Reading a minibinder's interface, mutation by mutation

The binder covers a helical surface of a DUF2383 domain-containing protein from Alteromonas, a stretch of greasy side chains interspersed with lysines. All structures and outcomes here are computed, and no affinity has been measured.

The target's sequence: MSSTSTVLSELCHLDFDALAAYEASLERIEDASLKDTIATFRDDHKAHIDALNTMLVQRGEDKVTEADFKKVLTKGKVVIAGLINDKAILKAMVVNEEVTTKAYEKALDHDGFSAAERVAIEGHWADEKRHKHWFSEAAKRE

The 64-residue starting binder: MDEIMREFVDVIREIVEAAKRQGRSESVRRALREFKREVESARGMSEDTKEVLLAWLEYLEEYL

Predicted complex (target, then binder):
């Protein structure tokens, strides 16, 4: 597996790990006014996974089809936070989105992406920053 | 991985402190036990990482 394919696979696993946390959030959030936005952001992670897997297949690699072991940590924060309140869940999601934001930022230092791949990955990074900001603001209001 | 683990530890410590302030220690203790089972069964996590994480979770369970 090339270094470029390794970076794509790592990002894809992180988006899968995030999905597990999003599902845990949607199951546990009590304030219904938050759910539509959280579901929209979850669907963004699904779209990221689809795009990254298209890139991997175009490079002759197998798709990533599931989260990796980091899911235990990413989802676990949300499950445990849910025993406190919605604010704790939202704060856990800020930390989760910071992880994906930093990973995308670091991935953009890689020089092996095609122009099309780089544009897509920049868009994913912008999504992650937007998600993190929203969770931060939502946590303040709860 | 060290950064991801550090951020996880910080979040869980805050949750545990909140649980003590709110009188929810027993609920969180039960959740920590369930989470330990998730760690034990996690595929792809090294045995060294599991051992460190489980020891820390046992400490938190006793701290509560």
């Amino acid at each position: 597996m090339s270094s470029t394919s390794t970076v794509l696979s790592e990002l894809c696993h992180l988006d899968f790990d995030a999905l597990a946390a999003y599902e845990a959030s949607l199951e546990r959030i009590e304030d219904a006014s938050l759910k539509d936005t959280i579901a929209t952001f979850r669907d963004d992670h699904k779209a990221h996974i689809d795009a990254l897997n298209t890139m991997l297949v175009q490079r002759g690699e197998d798709k990533v089809t599931e989260a990796d072991f980091k899911k235990v940590l990413t989802k676990g924060k949300v499950v445990i936070a849910g025993l406190i309140n919605d604010k704790a869940i939202l704060k856990a999601m800020v930390v989760n989105e910071e992880v994906t934001t930093k990973a995308y930022e670091k991935a953009l230092d890689h020089d092996g992406f095609s122009a099309a791949e780089r544009v897509a990955i920049e868009g994913h990074w912008a999504d992650e920053k937007r998600h993190k900001h929203w969770f931060s603001e939502a946590a303040k209001r709860e | 991985m060290d950064e991801i683990m550090r951020e996880f530890v910080d979040v869980i410590r805050e949750i545990v402190e909140a649980a003590k302030r709110q009188g929810r220690s027993e609920s969180v203790r039960r959740a920590l036990r369930e989470f330990k089972r998730e760690v034990e069964s996690a595929r792809g996590m090294s045995e060294d990482t599991k051992e460190v994480l489980l020891a820390w979770l046992e400490y938190l369970e006793e701290y509560l």

The surface runs from the target's F69, V72 and L73, past G76 and K77, to I80, A81, L83 and I84, with V95, V99 and K102 alongside. The binder lays its first helix across it, and its second helix and a loop add contacts. Each variant is made from the incumbent, the best design so far, and compared with it.

We begin with two mutations in the binder's first helix, M to F at position 5 and V to E at position 11. M5 rests on the target's L73, and V11 on K77 and V95. Is this variant predicted to hold onto the target as well as before? No, it holds on less well. It has no reliable pose from which to read contacts. Burying a charge against V95 may be costly, but F5 could also be responsible.

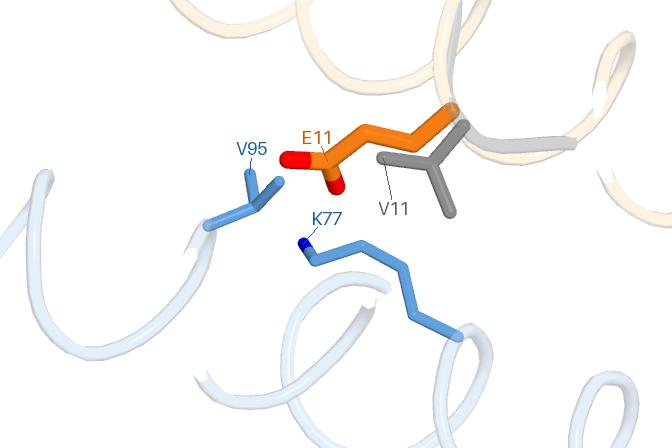
V to E at position 11, with the variant laid onto the earlier pose near K77 and V95; close-ups show the old side chain gray, the new one orange and target residues blue. Each close-up shows one of several predicted models, with close polar atoms joined by dashes; only those that persist from model to model count as bonds in the text.

The binder's Q22 only grazes the target's I84 and N85. Does Q to R at position 22 make a better binder? No, the prediction is about the same. R22 settles against I84, while the binder's F35 loses I80. The gain and loss may offset each other, and the starting design stays.

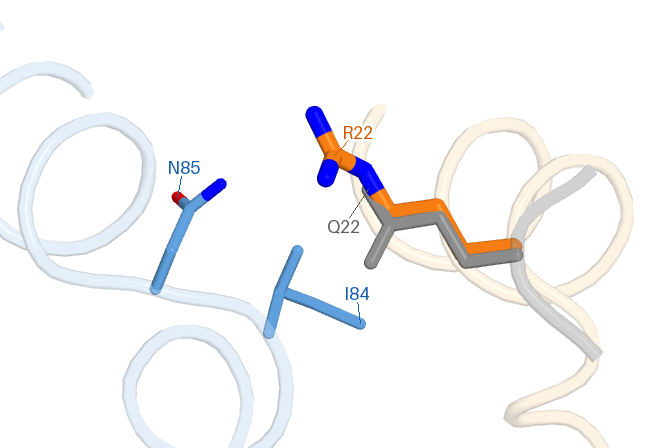
Q to R at position 22, beside the target's I84 and N85.

In the binder's second helix, R24 lies against the target's I84 and hydrogen-bonds to the backbone of L83. What does R to K at position 24 do to predicted affinity? It raises it greatly, and this variant becomes the incumbent. K24 keeps those contacts and also bonds to the backbone of I84. Lysine's compact charged tip probably suits the backbone carbonyls exposed where the target's helix ends. Elsewhere, the binder's I12 gains K77 and its L53 gains L73, while its I4 loses K70.

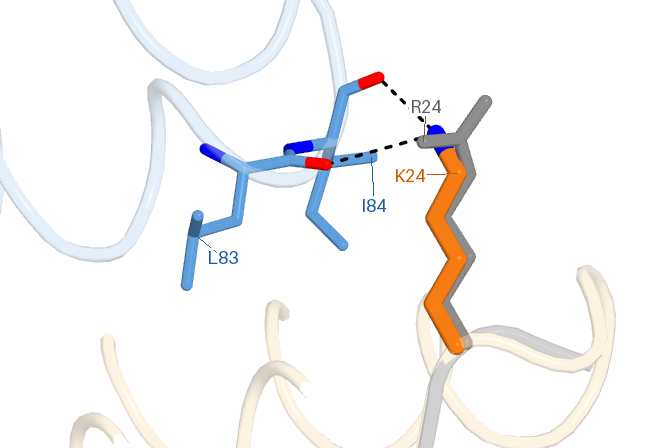
R to K at position 24, with the target's L83 and I84.

Take V to L at position 11, where the binder's valine meets the target's K77 and V95. Would this variant bind more weakly than the incumbent, or more strongly? Much more weakly, by the prediction. L11 keeps K77 but trades V95 for A92, and the binder's F35 loses I80. Leucine is greasy too, so the likely trouble is its longer shape in a space that fits valine.

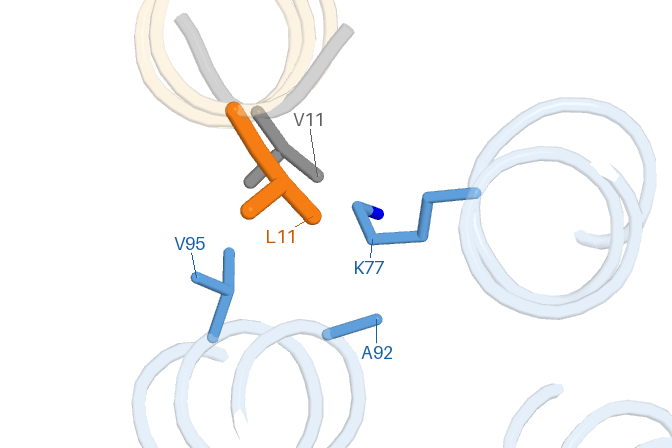
V to L at position 11, among the target's K77, A92 and V95.

Now pair M to K at position 1 with I to V at position 12. The binder's M1 lies on the target's F69 and K70, and its I12 on K77 and I80. Would this be a step backward? Yes, predicted binding worsens sharply. No dependable pose emerges. Lysine brings a like charge near K70 and valine has less reach toward I80, but their effects cannot be separated.

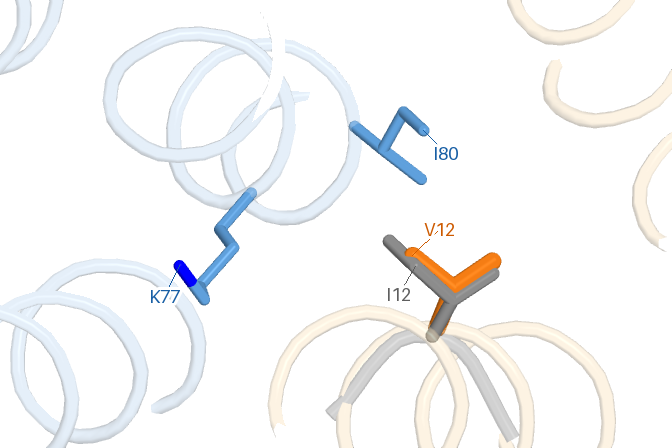
I to V at position 12, near the target's K77 and I80.

V28, in the binder's second helix, leans on the target's L83. With V to G at position 28, is the binder expected to hold on as well? No, it holds on less well. G28 hardly reaches L83, and although the binder's A31 picks up L83 and its M5 gains L73, K24 stops leaning on I84 and L53 loses L73. Glycine removes a greasy side chain and tends to loosen helices, and either could matter.

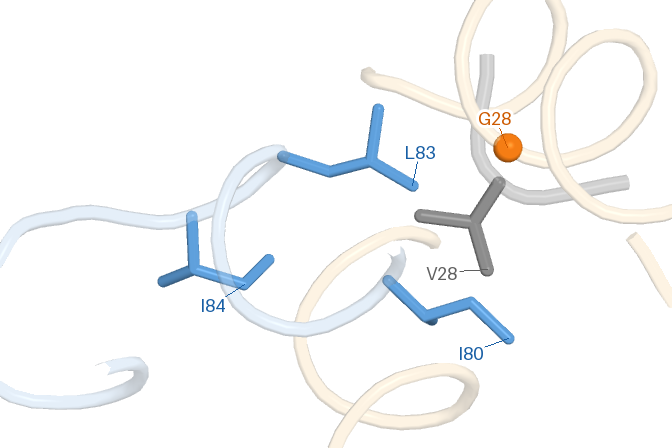
V to G at position 28, facing the target's I80, L83 and I84.

Q to R at position 22 comes up again, now with K24 in the binder, and the glutamine still just brushes the target's I84 and N85. Does it make a better binder here? No, the computed result is much the same. R22 again rests on I84, while the binder's I12 loses K77. Extra contact at this rim seems to be worth little.

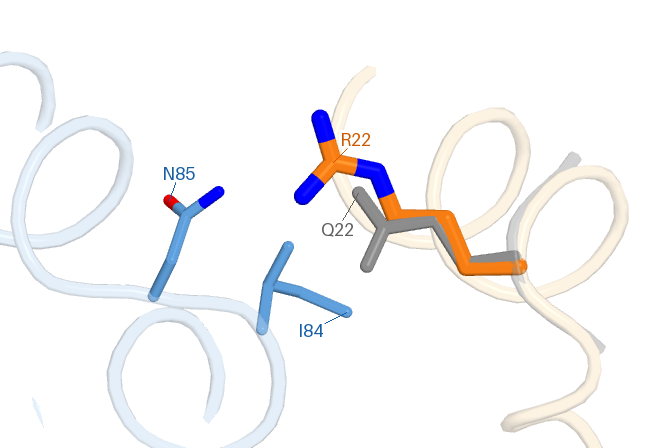
Q to R at position 22, next to the target's I84 and N85.

The binder's I4 now sits only lightly against the target's K70, L73 and V99. What does I to L at position 4 do to predicted affinity? It leaves it about where it was, so I4 stays. L4 fits more closely against those same residues, while the binder's I12 loses K77. This spot apparently accepts either greasy shape.

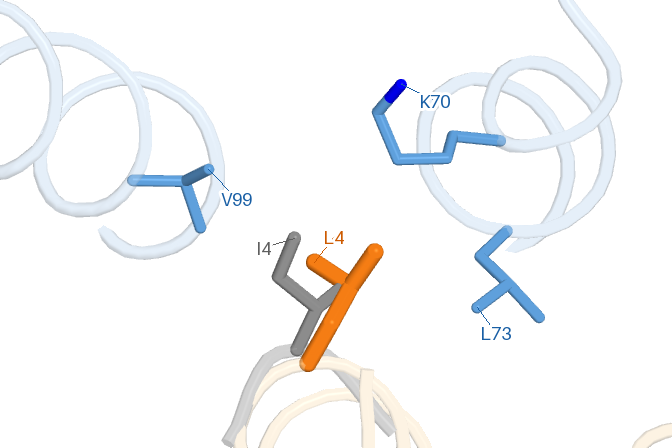
I to L at position 4, with the target's K70, L73 and V99.

Consider F to W at position 8 together with F to M at position 35. The binder's F8 lies on the target's L73 and K77, and its F35 on V72, G76 and I80. Would this variant bind more weakly or more strongly? Far more weakly, the prediction says. W8 keeps its neighbors and adds a hydrogen bond to the backbone of L73, but M35 misses I80. The binder's S27 gains L83, while K24 loses both its packing and its bond with I84. Changing both rings may unseat the binder, though this pair cannot show which matters more.

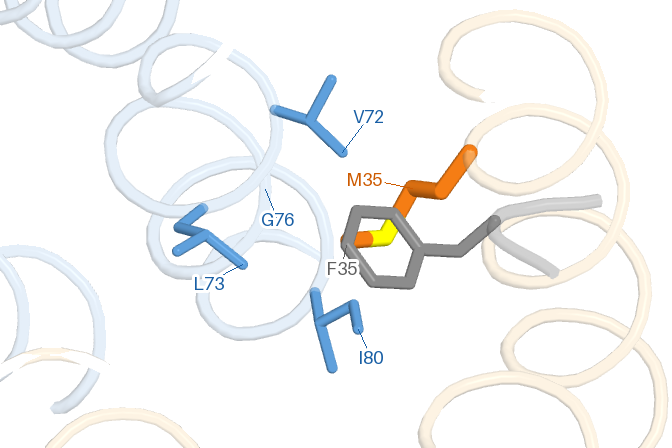
F to M at position 35, over the target's V72, L73, G76 and I80.

Next come F to V at position 8 and E to K at position 14. The binder's F8 covers the target's L73 and K77, and its E14 skims K91. Would these be a step backward? Yes, predicted binding is far worse. The variant finds no trustworthy pose. Valine may leave a gap and lysine may repel K91, but neither mutation is tested alone.

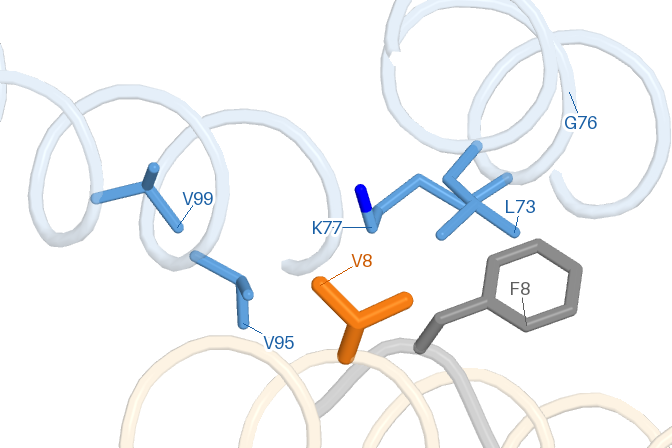
F to V at position 8, amid the target's L73, G76, K77, V95 and V99.

With only F to E at position 8, the ring on the target's L73 and K77 gives way to an acid. Is this variant predicted to hold on as well as before? Yes, about as well, and the incumbent keeps F8. E8 touches L73, K77 and V99 and forms a salt bridge with K77. The pose shifts: the binder's M5 gains F69 and L73 and its I12 gains L73, while M1 loses F69, I12 loses I80 and I15 loses I84. The charge pair and new seating plausibly make up for the ring.

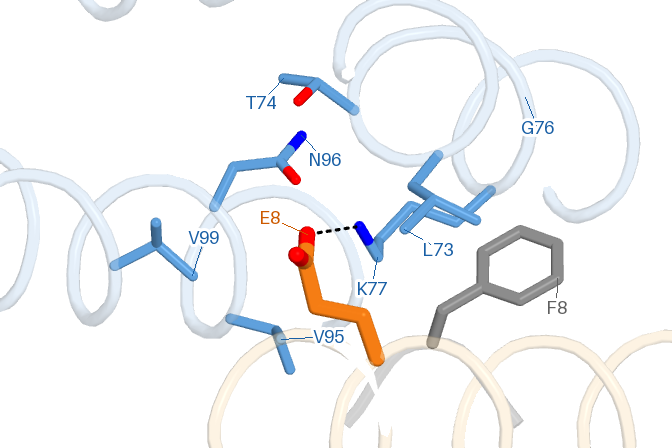
F to E at position 8, with target residues including L73, K77 and V99.

Another variant combines I to T at position 4 with L to Y at position 32. The binder's I4 grazes the target's K70, L73 and V99, and its L32 grazes I80. Do these make a better binder? No, a far worse one by prediction. There is no credible pose to inspect. Threonine makes a greasy spot more polar and tyrosine may crowd the binder's core, so either could be the cause.

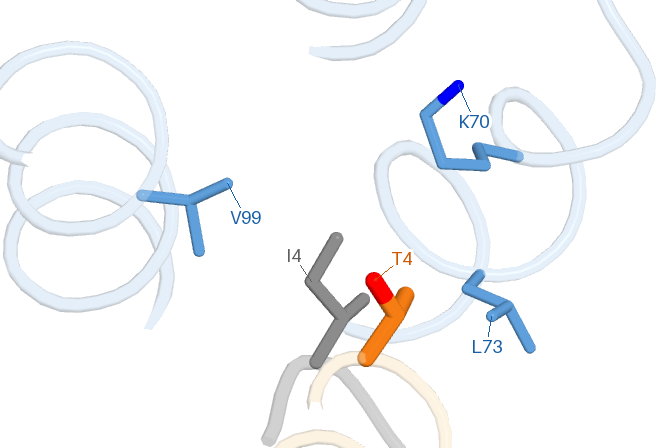
I to T at position 4, near the target's K70, L73 and V99.

Now F to W at position 8 is made alone, replacing the binder's ring on the target's L73 and K77. What does it do to predicted affinity? It reduces it greatly. This time no pose is reliable. Tryptophan thus does harm without any mutation at position 35. Since phenylalanine and glutamate are both accommodated, bulk is the likely problem.

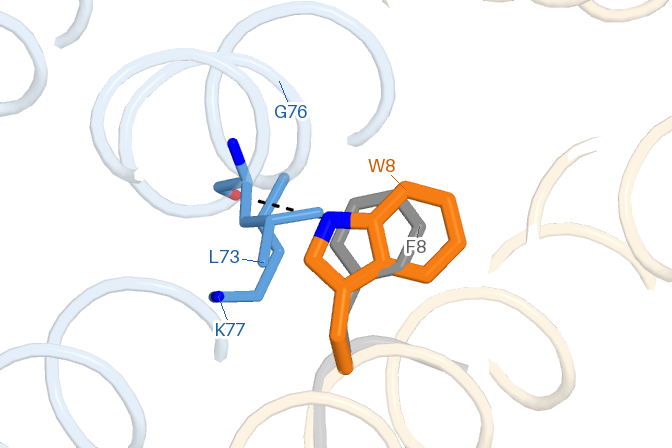
F to W at position 8, beside the target's L73, G76 and K77.

The binder's E3 forms a salt bridge with the target's K102, and its loop residue M45 rests on F69. With E to Q at position 3 and M to R at position 45, would binding be weaker or stronger? Much weaker, as modelled. Neither new residue keeps a steady contact with the target. The binder's A42 gains F69, but M1 loses F69, I12 loses K77 and F35 loses I80. Giving up a charge pair and a greasy contact could each contribute.

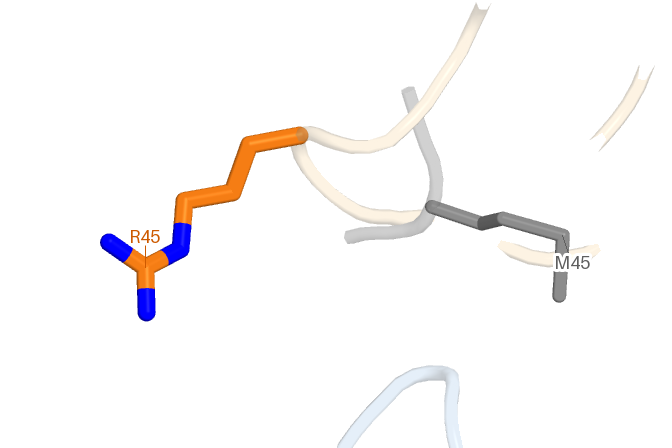
M to R at position 45, with the old binder laid onto the new pose and no target residue close enough to draw.

Take I to L at position 12 with S to A at position 27. The binder's I12 touches the target's K77 and I80, and its S27 just reaches L83. Would this be a step backward? No, it is a predicted step forward, and both mutations enter the incumbent. L12 keeps I80 without K77, and A27 still only brushes L83, so the contacts do not explain the gain. Both new residues favor helices more than the old ones and may steady the binder, but neither can be credited alone.

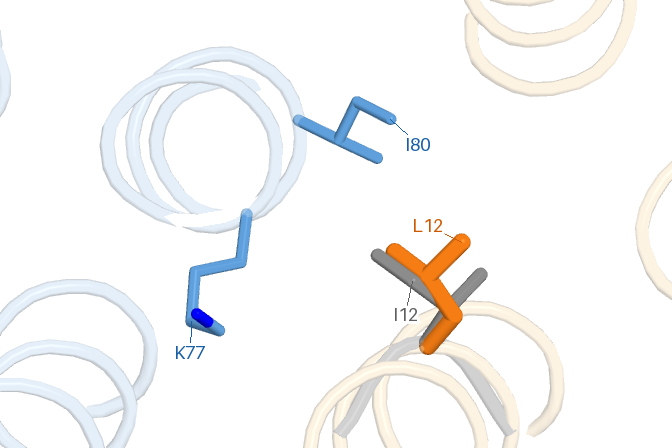
I to L at position 12, with the target's K77 and I80.

V to L at position 11 returns on this new incumbent, whose valine still meets the target's K77 and V95. Is the variant expected to hold on as well? No, far less well. L11 once more exchanges V95 for A92. The binder's E3 gains packing against K102, but K24 stops resting on I84. The repeat strengthens the inference that this space fits valine closely.

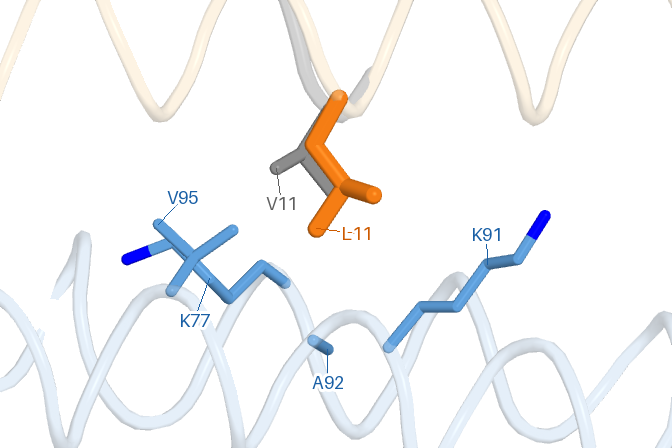
V to L at position 11, near the target's K77, K91, A92 and V95.

The binder's Q22 remains at the fringe of the target's I84 and N85. Does Q to K at position 22 make a better binder? No, the prediction is for a worse one. K22 lies against I84, and the binder's V11 gains A92. Arginine carries the same charge and reached I84 without a penalty, so these contacts do not account for the decline.

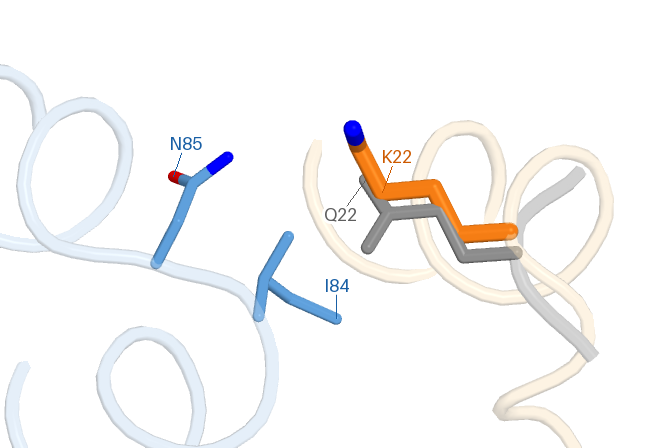
Q to K at position 22, beside the target's I84 and N85.

T49, in the binder's third helix, has no lasting contact with the target. What does T to F at position 49 do to predicted affinity? It raises it greatly, and the variant becomes the incumbent. F49 lies against the target's F69 and L73, and the binder's M45 gains V72, although M1 loses K70, I4 loses V99 and F35 loses G76. The ring probably covers greasy surface that the small, polar threonine could not reach.

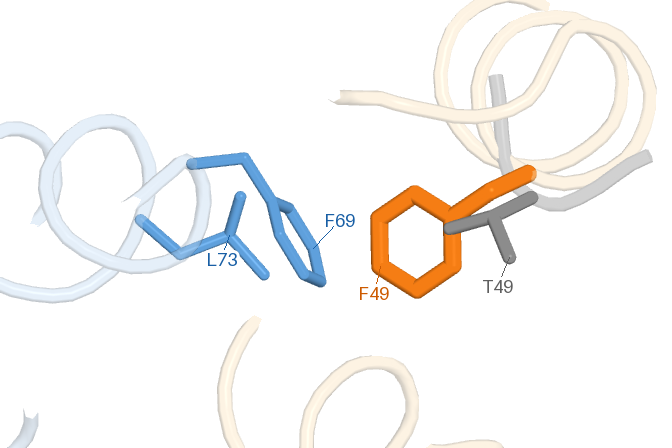
T to F at position 49, with the target's F69 and L73.

With F49 in place, take Q to R at position 22, where the binder's glutamine still skims the target's I84 and N85. Would this variant bind more weakly or more strongly? Probably neither, as the predictions are roughly equal. R22 only skims the same residues, so it seems to add nothing, and Q22 stays.

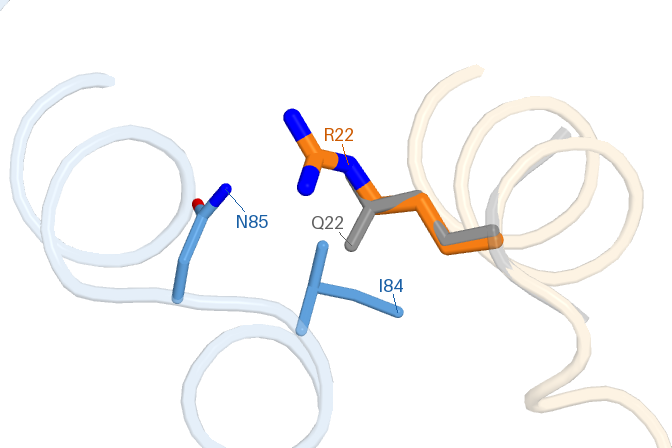
Q to R at position 22, alongside the target's I84 and N85.

The best design overall carries I to L at position 12, R to K at position 24, S to A at position 27 and T to F at position 49. It is predicted to bind far better than the starting design, with a confidently modelled interface.

Its sequence: MDEIMREFVDVLREIVEAAKRQGKSEAVRRALREFKREVESARGMSEDFKEVLLAWLEYLEEYL

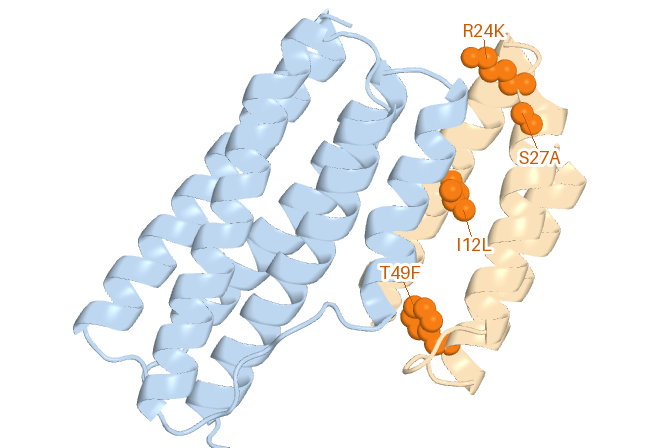
The whole final complex, with the target pale blue, the binder pale orange and the side chains that differ from the start as orange spheres.

The predictions favor a binder that covers the target's greasy strip from end to end. At one end, the target's F69, V72 and L73 take an aromatic ring at binder position 49, supported by M1, M45 and L53. In the middle, the binder's F8 lies on L73 and K77, V11 on K77 and V95, and F35 on V72 and I80. Toward the other end, its L12, I15 and V28 cover I80, A81, L83 and I84, and lysine is favored over arginine at position 24, where it bonds to the target's backbone. Along the edge, the binder's acids E3 and E7 pair with the target's K102, and E14 with K91.

There is some freedom: leucine at position 4, arginine at position 22 and, with a shifted pose, glutamate at position 8 are all roughly neutral. The predictions argue against tryptophan at position 8, leucine at position 11, lysine at position 22 and glycine at position 28. They also suggest caution about making the greasy contacts at positions 1, 4, 11 and 45 polar or removing the edge acids, though that evidence comes only from paired mutations.